# Reshaping an antibody against a four-helix bundle

Our target was a four-helix bundle protein from Flavobacteriaceae, possibly a single domain of it: MKDQKFDLEDRLVDFAVSAAIFCRDLPNDSVGVYYGNQLLRSSGSAALNFGELQGTNSDRDFIHKAGLSLKELKESRVNLKILKKLEYANTQKSEGLQDEAEQLIKIIATIIKNKKG

Our starting binder was an antibody Fv, with heavy-chain and light-chain variable domains: VH: QITLKESGPTLVKPTQTLTLTCTFSGFWLGTSGLRISWIRQPPGKALEWLASINYKDEKLNNPSLKSRLTVTKDTSKNQVVLTMTNMDPVDTATYYCARLRQGDENVWYFDVWGQGTLVTVSS VL: DIQMTQSPSSLSTSVGDRVTITCRASQGIDNDLAWYQQKPGKAPKLLIYAADTLESGVASRFSGSGSGTDFTFTISSLQPEDVATYFCQQDETDLLTFGQGTKLEIK

Backbone model:
């Protein structure tokens, strides 16, 4: 399907937007606010760090920025697991976000591996 | 626990319209990297891809069947619906819904399949 | 349309044997090929994507190789539970097409 659009930055933006919408539905107590704010930060940072890859001039800088995006996705995944175990959110929505985070982790890890040669 | 399940009639008369529903759970159709697809398999024969749809209602259809196929979705119900007109005994097959996933370098593959439903077209 | 042709159409071997199945595309498809296992009366199961990448949770005795038009699927040591039909699928074009399958049996 080579004619289908592949835009990883846009896909990371979609993930961050989906995470933000998910966070709006969390309970407004100290636990929901804490993990909600952490998820907003990590999912947003994953997209922002990936967006900076367009401006890198070396493989080393590229690998570093992609590594930051990967780290933020892994944090988002763990945060979603915590919220699911706390039963703080709709189970299907949290599982759907975890599934997308897992896929994005695999894709970015492969990009880093291929860049290292 | 990602699942997809096909539902609809198991017996259809020639010339009738088949409507099948795929109900999925454990994910939502919320990114361009996912499509829900319909595939069929006549008894003892090869798989044939029919159609797919993504969250933006972007559709792909097998060109040989395009005039007979409609694929639609209801996001609120986690459902994708296939409609196939003018059924014929040669359309007897097991019908599957499956999740089509985009990997890196724009590689696409069916990572989760429903159990399938046999549809028999007979008078 | 890209036609996918598998060889052999059927194969009967012994437990522990190495199994090789080939898939040929009618035109170049880079590495845009997946392999599936379908046991009798069951839905297909993804084994390999991108020609050589093993799906998570799939046994390491399964492997794939090739690019362009010629692809190979290998079971390093056949197990009793591997009795199934195996088929390839190309994803180079928007019209996804499948090989006709290779039926694998144990002697």
């Amino acid at each position: 399907m080579k004619d289908q659009k592949f835009d990883l930055e846009d896909r990371l933006v979609d993930f961050a937007v989906s995470a933000a919408i998910f966070c709006r539905d969390l309970p407004n107590d100290s636990v929901g606010v804490y993990y909600g704010n952490q998820l907003l930060r990590s999912s947003g940072s994953a997209a922002l760090n990936f967006g900076e890859l367009q401006g890198t001039n070396s493989d080393r800088d590229f690998i570093h920025k992609a590594g930051l995006s990967l780290k933020e996705l892994k944090e988002s995944r763990v945060n979603l697991k915590i919220l699911k175990k706390l039963e703080y959110a709709n189970t299907q929505k949290s599982e759907g976000l975890q599934d997308e985070a897992e896929q994005l982790i695999k894709i970015i890890a492969t990009i880093i591996k291929n860049k290292k040669g | 626990q990602i699942t997809l399940k096909e539902s609809g009639p198991t017996l259809v008369k020639p010339t009738q319209t088949l409507t099948l529903t795929c109900t999925f759970s454990g994910f939502w159709l919320g990114t361009s990297g996912l499509r829900i697809s319909w595939i069929r398999q006549p008894p003892g024969k090869a798989l044939e891809w029919l159609a797919s749809i993504n969250y933006k209602d972007e559709k792909l259809n097998n060109p040989s069947l395009k005039s007979r196929l409609t694929v639609t979705k209801d996001t609120s119900k986690n459902q994708v619906v296939l409609t196939m007109t003018n059924m014929d005994p040669v359309d007897t097959a097991t019908y599957y819904c499956a999740r089509l996933r985009q990997g890196d370098e724009n590689v696409w593959y069916f990572d989760v399949w429903g159990q399938g439903t046999l549809v028999t077209v007979s008078s | 349309d890209i036609q996918m042709t598998q060889s052999p159409s059927s194969l009967s071997t012994s437990v522990g044997d190495r199994v090789t199945i080939t898939c040929r595309a009618s035109q170049g498809i880079d590495n845009d090929l997946a392999w599936y296992q379908q046991k009798p009366g069951k839905a297909p199961k993804l084994l390999i994507y991108a020609a050589d990448t093993l799906e998570s949770g799939v046994a390491s005795r399964f492997s794939g190789s090739g690019s362009g038009t010629d692809f190979t699927f290998t079971i390093s040591s056949l197990q009793p539970e591997d009795v199934a039909t195996y088929f390839c699928q190309q994803d180079e074009t928007d019209l996804l097409t499948f090989g006709q399958g290779t039926k694998l049996e144990i002697k």

The site combined the target's N-terminal loop, M1 to D7, with helical surfaces spanning R11 to S18 and Q92 to N114. Numbering runs sequentially along each chain, without any antibody scheme. Every binding outcome here came from a prediction, as did every structure; nothing was measured.

## Trial 1: heavy-chain R35->P, light-chain D91->Y

Heavy-chain R35->P with light-chain D91->Y gave a large predicted loss against the start. R35 had hydrogen-bonded to target Q4, and the D91 backbone to that of target M1. The variant could not be placed reliably. Proline may have distorted its strand, but either substitution could have been responsible.

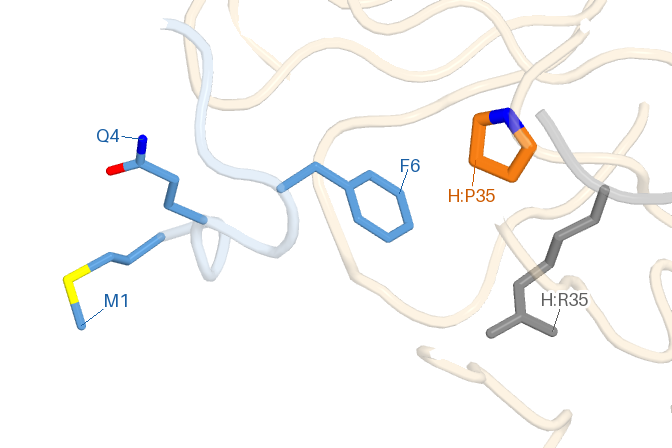
Heavy-chain R35->P near target M1, Q4 and F6, with the old side chain gray, the new one orange and target residues blue. In every panel, a dashed line is a polar contact in that particular model; the text counts only contacts that most of the models share.

## Trial 2: heavy-chain W28->D, W108->Y

Heavy-chain W28->D and W108->Y were predicted to weaken binding. W28 had rested against target S18, K93 and L97, and W108 against target M1 and Q4. No dependable structure emerged, though shrinking both tryptophans plausibly cost buried surface.

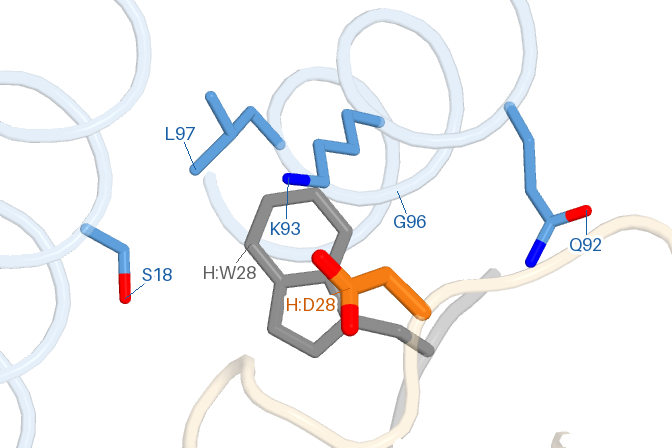
Heavy-chain W28->D beside target S18, K93 and L97.

## Trial 3: heavy-chain W28->Y, R101->F

For heavy-chain W28->Y with R101->F, the predicted effect was negative. The new contacts were uncertain. Tyrosine offered target L97 a smaller ring, while phenylalanine could reproduce neither arginine's salt bridge to target D99 nor its hydrogen bond to target Q103.

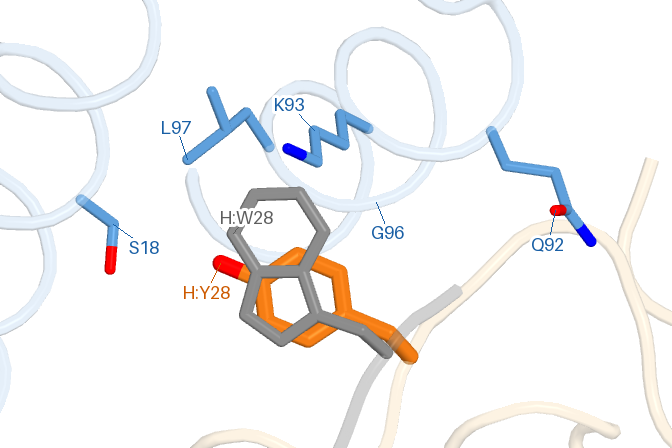
Heavy-chain W28->Y beside target S18, K93 and L97.

## Trial 4: heavy-chain W28->D, N106->W

Combining heavy-chain W28->D and N106->W produced a large predicted loss. N106 had hydrogen-bonded to the backbone of target M1 and Q4 and touched F6. Without a trustworthy structure, we can only suspect that tryptophan crowded this loop while aspartate gave up the packing at position 28.

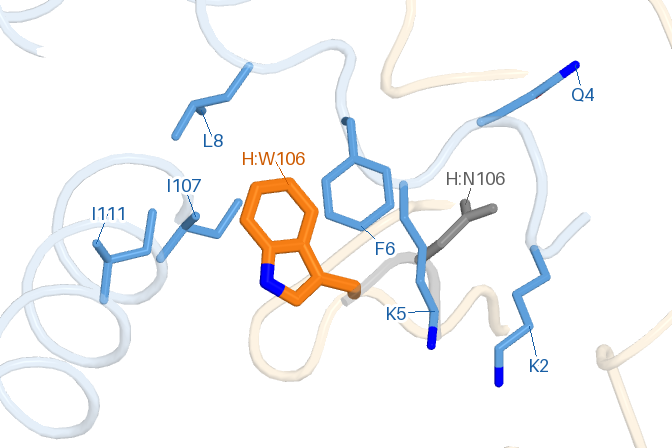
Heavy-chain N106->W near target Q4, K5 and F6.

## Trial 5: heavy-chain T31->I, D104->A

Heavy-chain T31->I and D104->A left predicted binding about level, so the start remained the running best. Isoleucine kept threonine's contact with target E100 and added G96 and L97; alanine kept target I107 but lost T110. These changes may have offset each other.

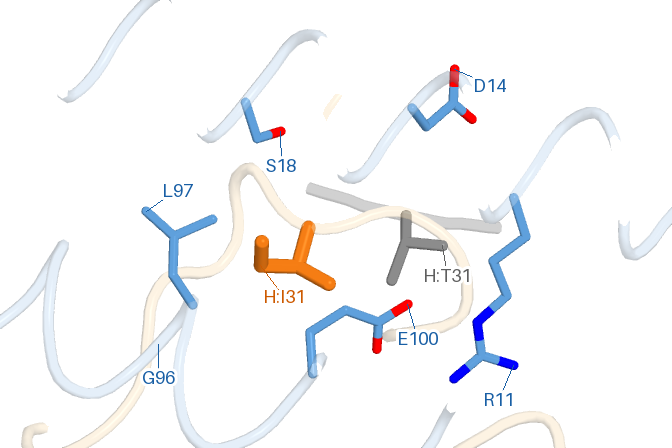
Heavy-chain T31->I near target G96, L97 and E100.

## Trial 6: heavy-chain R101->L, Y109->P

Heavy-chain R101->L with Y109->P was expected to hurt badly. Leucine could not form arginine's salt bridge with target D99. Y109 had only grazed target Q103, so any harm from proline more likely involved the shape of CDR-H3, although the complex was too uncertain to tell.

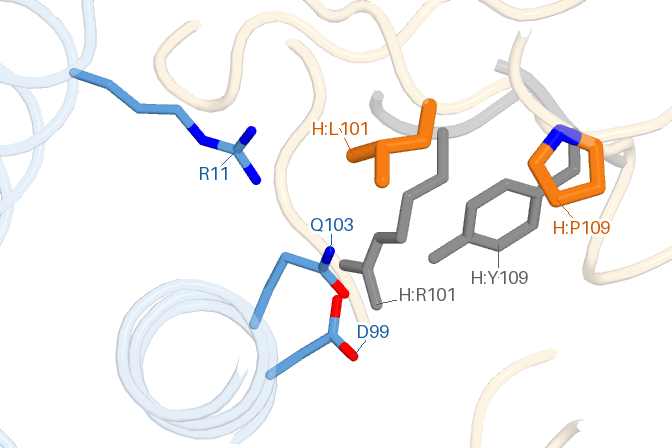
Heavy-chain R101->L and Y109->P, overlaid on the earlier pose, with target R11, D99 and Q103.

## Trial 7: heavy-chain W28->Y, light-chain D91->M

Pairing heavy-chain W28->Y with light-chain D91->M brought a predicted loss. The original residues had engaged the target's helices and M1, respectively, and their replacements could not be located reliably. Every variant lacking W28 had now fared worse, suggesting that its broad ring mattered, though it was never changed alone.

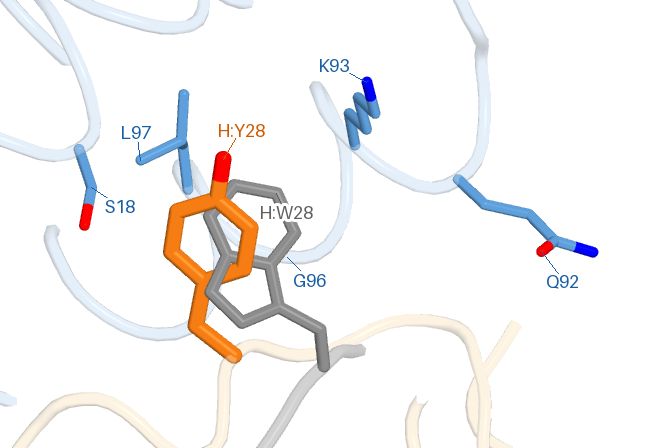
Heavy-chain W28->Y among target S18, K93, G96 and L97.

## Trial 8: heavy-chain D104->E, light-chain T53->I

Heavy-chain D104->E and light-chain T53->I were predicted to strengthen binding, and both entered the running best. Their own contacts did not explain why: glutamate only brushed target Q103, K106 and I107, and position 53 had no stable contact before or after. Elsewhere, heavy-chain G30 and S32 gained hydrogen bonds to target S18 and D14, while other polar contacts disappeared.

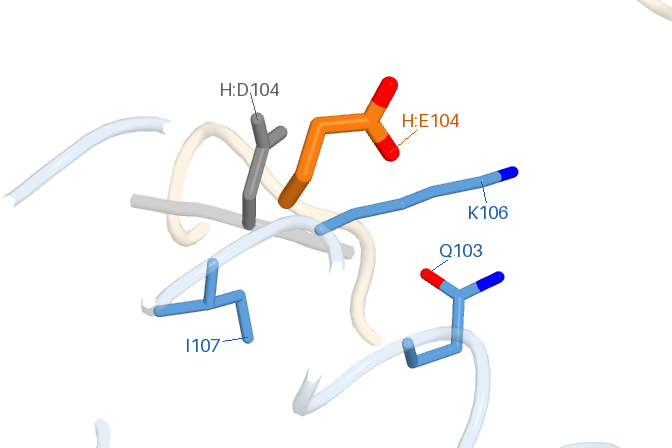
Heavy-chain D104->E, with the old binder overlaid on the new pose, near target Q103, K106 and I107.

## Trial 9: heavy-chain K56->R, light-chain T93->I

With heavy-chain K56->R and light-chain T93->I, the predicted effect was neutral, and neither was kept. Arginine preserved lysine's positive charge and its salt bridge to target D14. Several contacts with target M1, including the backbone hydrogen bond from T93, vanished without evident cost.

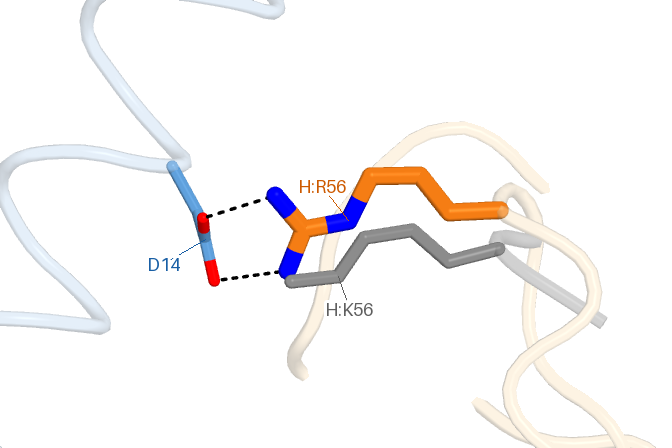
Heavy-chain K56->R beside target D14.

## Trial 10: heavy-chain R101->Q, E104->Y

Heavy-chain R101->Q with E104->Y yielded a predicted gain and became the running best. The binder shifted, and tyrosine lay against target T110, I111 and N114, hydrogen-bonding to N114. A ring with a polar tip plausibly suited this partly hydrophobic patch.

Glutamine exchanged the salt bridge with target D99 for a hydrogen bond to target R11, while heavy-chain R99 regained its own bridge to D99. Neither substitution could take sole credit.

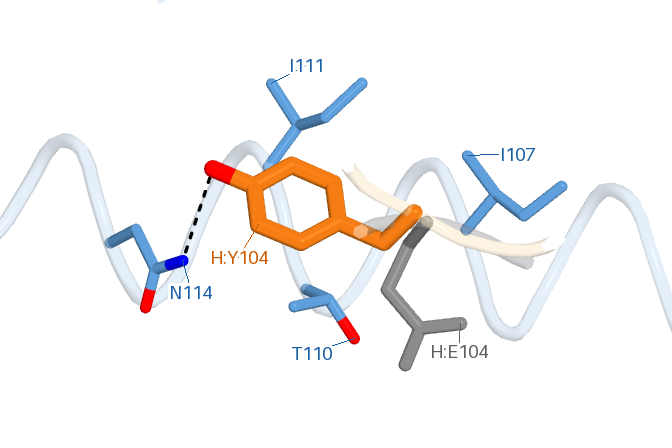
Heavy-chain E104->Y, with the old binder overlaid on the new pose, near target T110, I111 and N114.

## Trial 11: heavy-chain L60->F, R99->G

Heavy-chain L60->F and R99->G were predicted to weaken binding sharply. L60 had skimmed target M1 and Q4, and R99 had paired with target D99. Crowding by phenylalanine or a loosened CDR-H3 base could have contributed, but no reliable structure distinguished them.

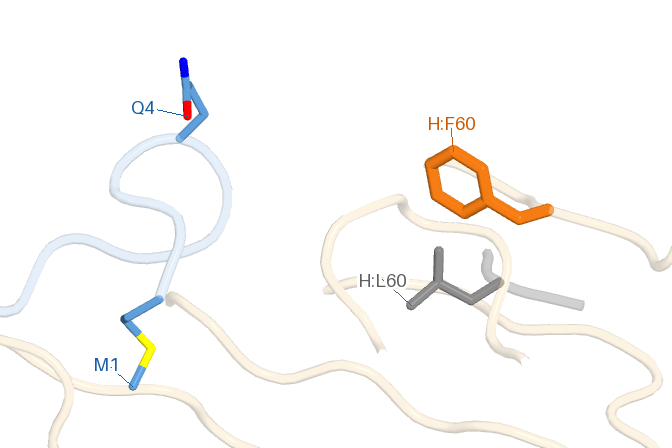
Heavy-chain L60->F near target M1 and Q4.

## Trial 12: heavy-chain Q101->R, Q102->A

Heavy-chain Q101->R with Q102->A was expected neither to help nor to hurt, and was set aside. Arginine recovered its bridge to target D99. Alanine lost glutamine's hydrogen bond to the target K5 backbone, but still touched target F6 and bonded to target R11 through its own backbone. The long side chain at 102 therefore looked dispensable.

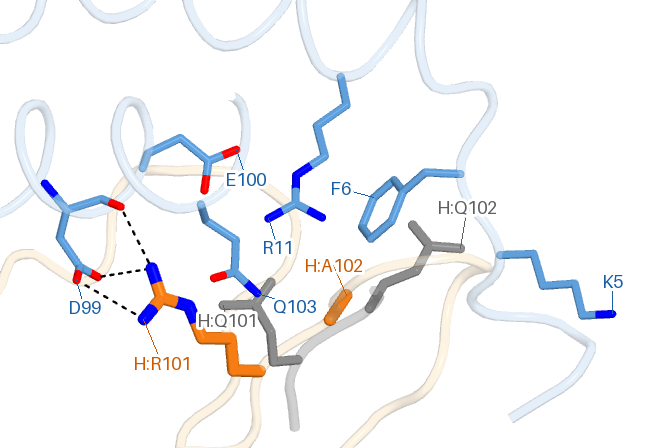
Heavy-chain Q101->R and Q102->A with target K5, F6, R11, D99 and Q103.

## Trial 13: heavy-chain Q102->V, N106->I

The predicted effect of heavy-chain Q102->V and N106->I was strongly negative. Both positions still touched target F6, but their hydrogen bonds to target M1, Q4, K5 and R11 were gone. These branched, nonpolar side chains cannot form such bonds and may also have constrained the loop's backbone.

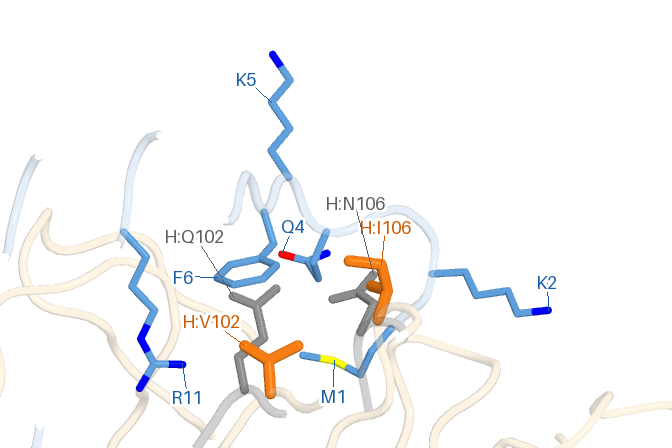
Heavy-chain Q102->V and N106->I with target M1, Q4, K5, F6 and R11.

## Trial 14: light-chain D30->N, S56->T

Light-chain D30->N and S56->T made no appreciable predicted difference and were not retained. Asparagine lost the salt bridge to target K2, and threonine, like serine, only grazed target K106. That bridge perhaps contributed little, as is common when water competes for the charges.

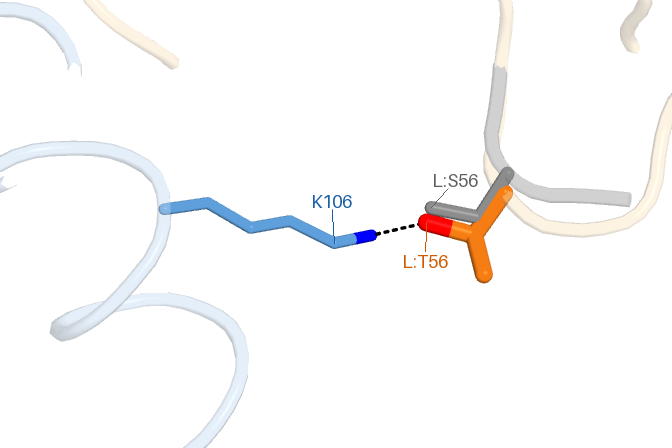
Light-chain S56->T beside target K106.

## Trial 15: heavy-chain F27->H, R99->T

After heavy-chain F27->H and R99->T, predicted binding held steady, as did the running best. Histidine settled against target G96 and D99, which phenylalanine had scarcely reached, and hydrogen-bonded to D99. This may have compensated for the salt bridge that threonine gave up.

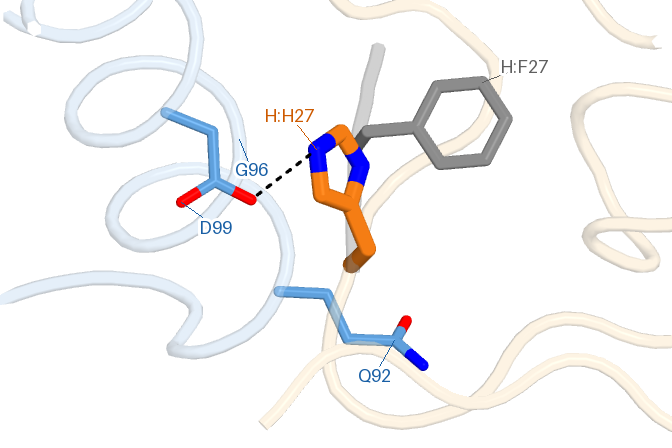
Heavy-chain F27->H near target Q92, G96 and D99.

## Trial 16: heavy-chain Q102->D, light-chain E92->Y

Heavy-chain Q102->D with light-chain E92->Y led to a large predicted loss. Aspartate stayed against target F6 but lost the hydrogen bonds to K5 and R11. Tyrosine surrendered backbone bonds to target M1 and K2, along with the K2 salt bridge. Either disruption could have mattered.

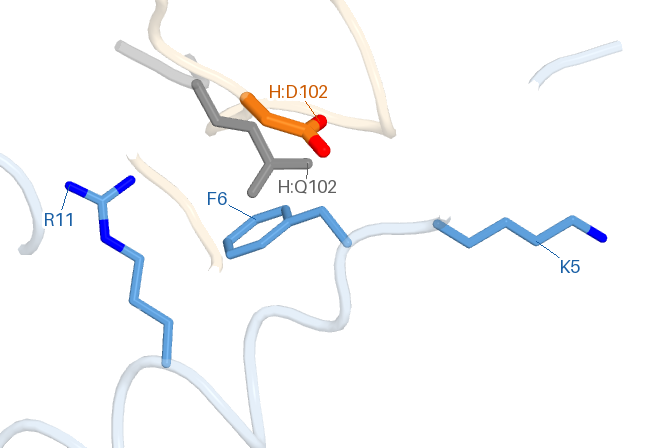
Heavy-chain Q102->D near target K5, F6 and R11.

## Trial 17: heavy-chain G30->F, Q102->G

Heavy-chain G30->F with Q102->G was expected to help greatly, and both joined the running best. Where G30 had hardly touched target D14, phenylalanine packed against target S18, L97 and E100, plausibly filling space across the helices.

G102 lost the contacts with target K5 and F6 but kept the backbone bond to target R11. That bond had also survived with alanine and vanished with valine and aspartate, suggesting that backbone placement mattered most here. Each variant carried a second substitution, however, so this remained an inference.

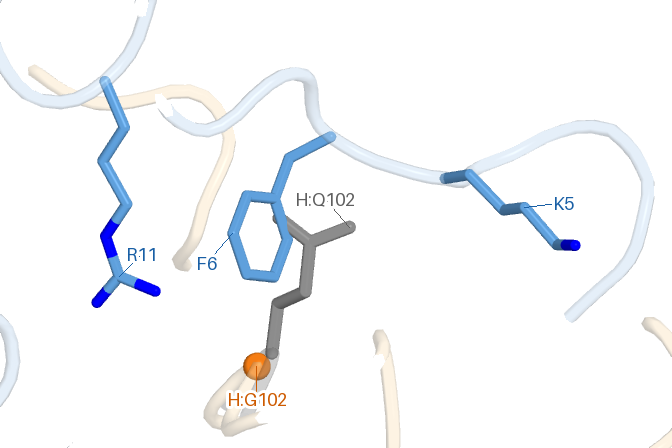
Heavy-chain Q102->G near target K5, F6 and R11.

## The design and its target

The overall best came from trial 17, a large predicted gain over the start, with a confidently modelled interface. It carried heavy-chain G30->F, R101->Q, Q102->G and D104->Y, plus light-chain T53->I.

Its sequence was: VH: QITLKESGPTLVKPTQTLTLTCTFSGFWLFTSGLRISWIRQPPGKALEWLASINYKDEKLNNPSLKSRLTVTKDTSKNQVVLTMTNMDPVDTATYYCARLQGGYENVWYFDVWGQGTLVTVSS VL: DIQMTQSPSSLSTSVGDRVTITCRASQGIDNDLAWYQQKPGKAPKLLIYAADILESGVASRFSGSGSGTDFTFTISSLQPEDVATYFCQQDETDLLTFGQGTKLEIK

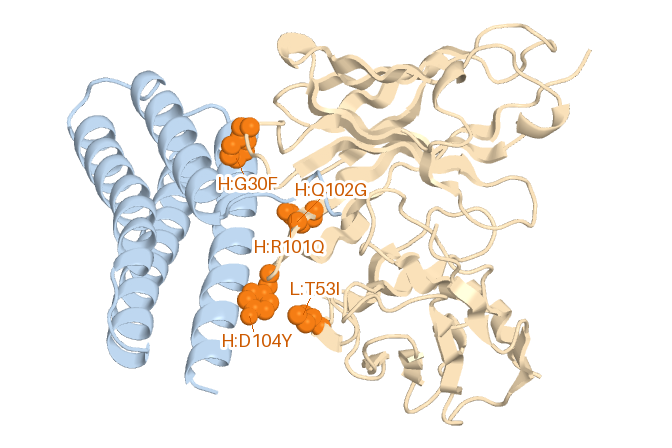
The whole complex, with the target pale blue, the binder pale orange and side chains differing from the start as orange spheres.

So what did this target want? Along its helices, the predictions favored aromatic side chains: heavy-chain W28 and F30 around target L97, and heavy-chain Y104 against target T110, I111 and N114. Near target R11 and Q103, they favored glutamine or arginine at heavy-chain 101, and a residue at 102, such as glycine, that preserved the backbone bond to R11. Target D99 had a polar partner in heavy-chain R99, although histidine at heavy-chain 27 appeared able to stand in.

At the target's N-terminal loop, the favored design used hydrogen bonds from heavy-chain R35 and N106 and the backbones of light-chain D91 and E92, with heavy-chain L100 and W108 and light-chain L96 surrounding target M1.

The predictions disfavored variants that replaced heavy-chain W28, put hydrophobic residues at heavy-chain 101 or 106, placed valine or aspartate at 102, introduced proline at 35 or 109, or enlarged light-chain 91 or 92. Because substitutions came in pairs, these were patterns rather than isolated effects. Together, they favored adding packing on the helices while preserving the hydrogen bonds around the target's loop and R11.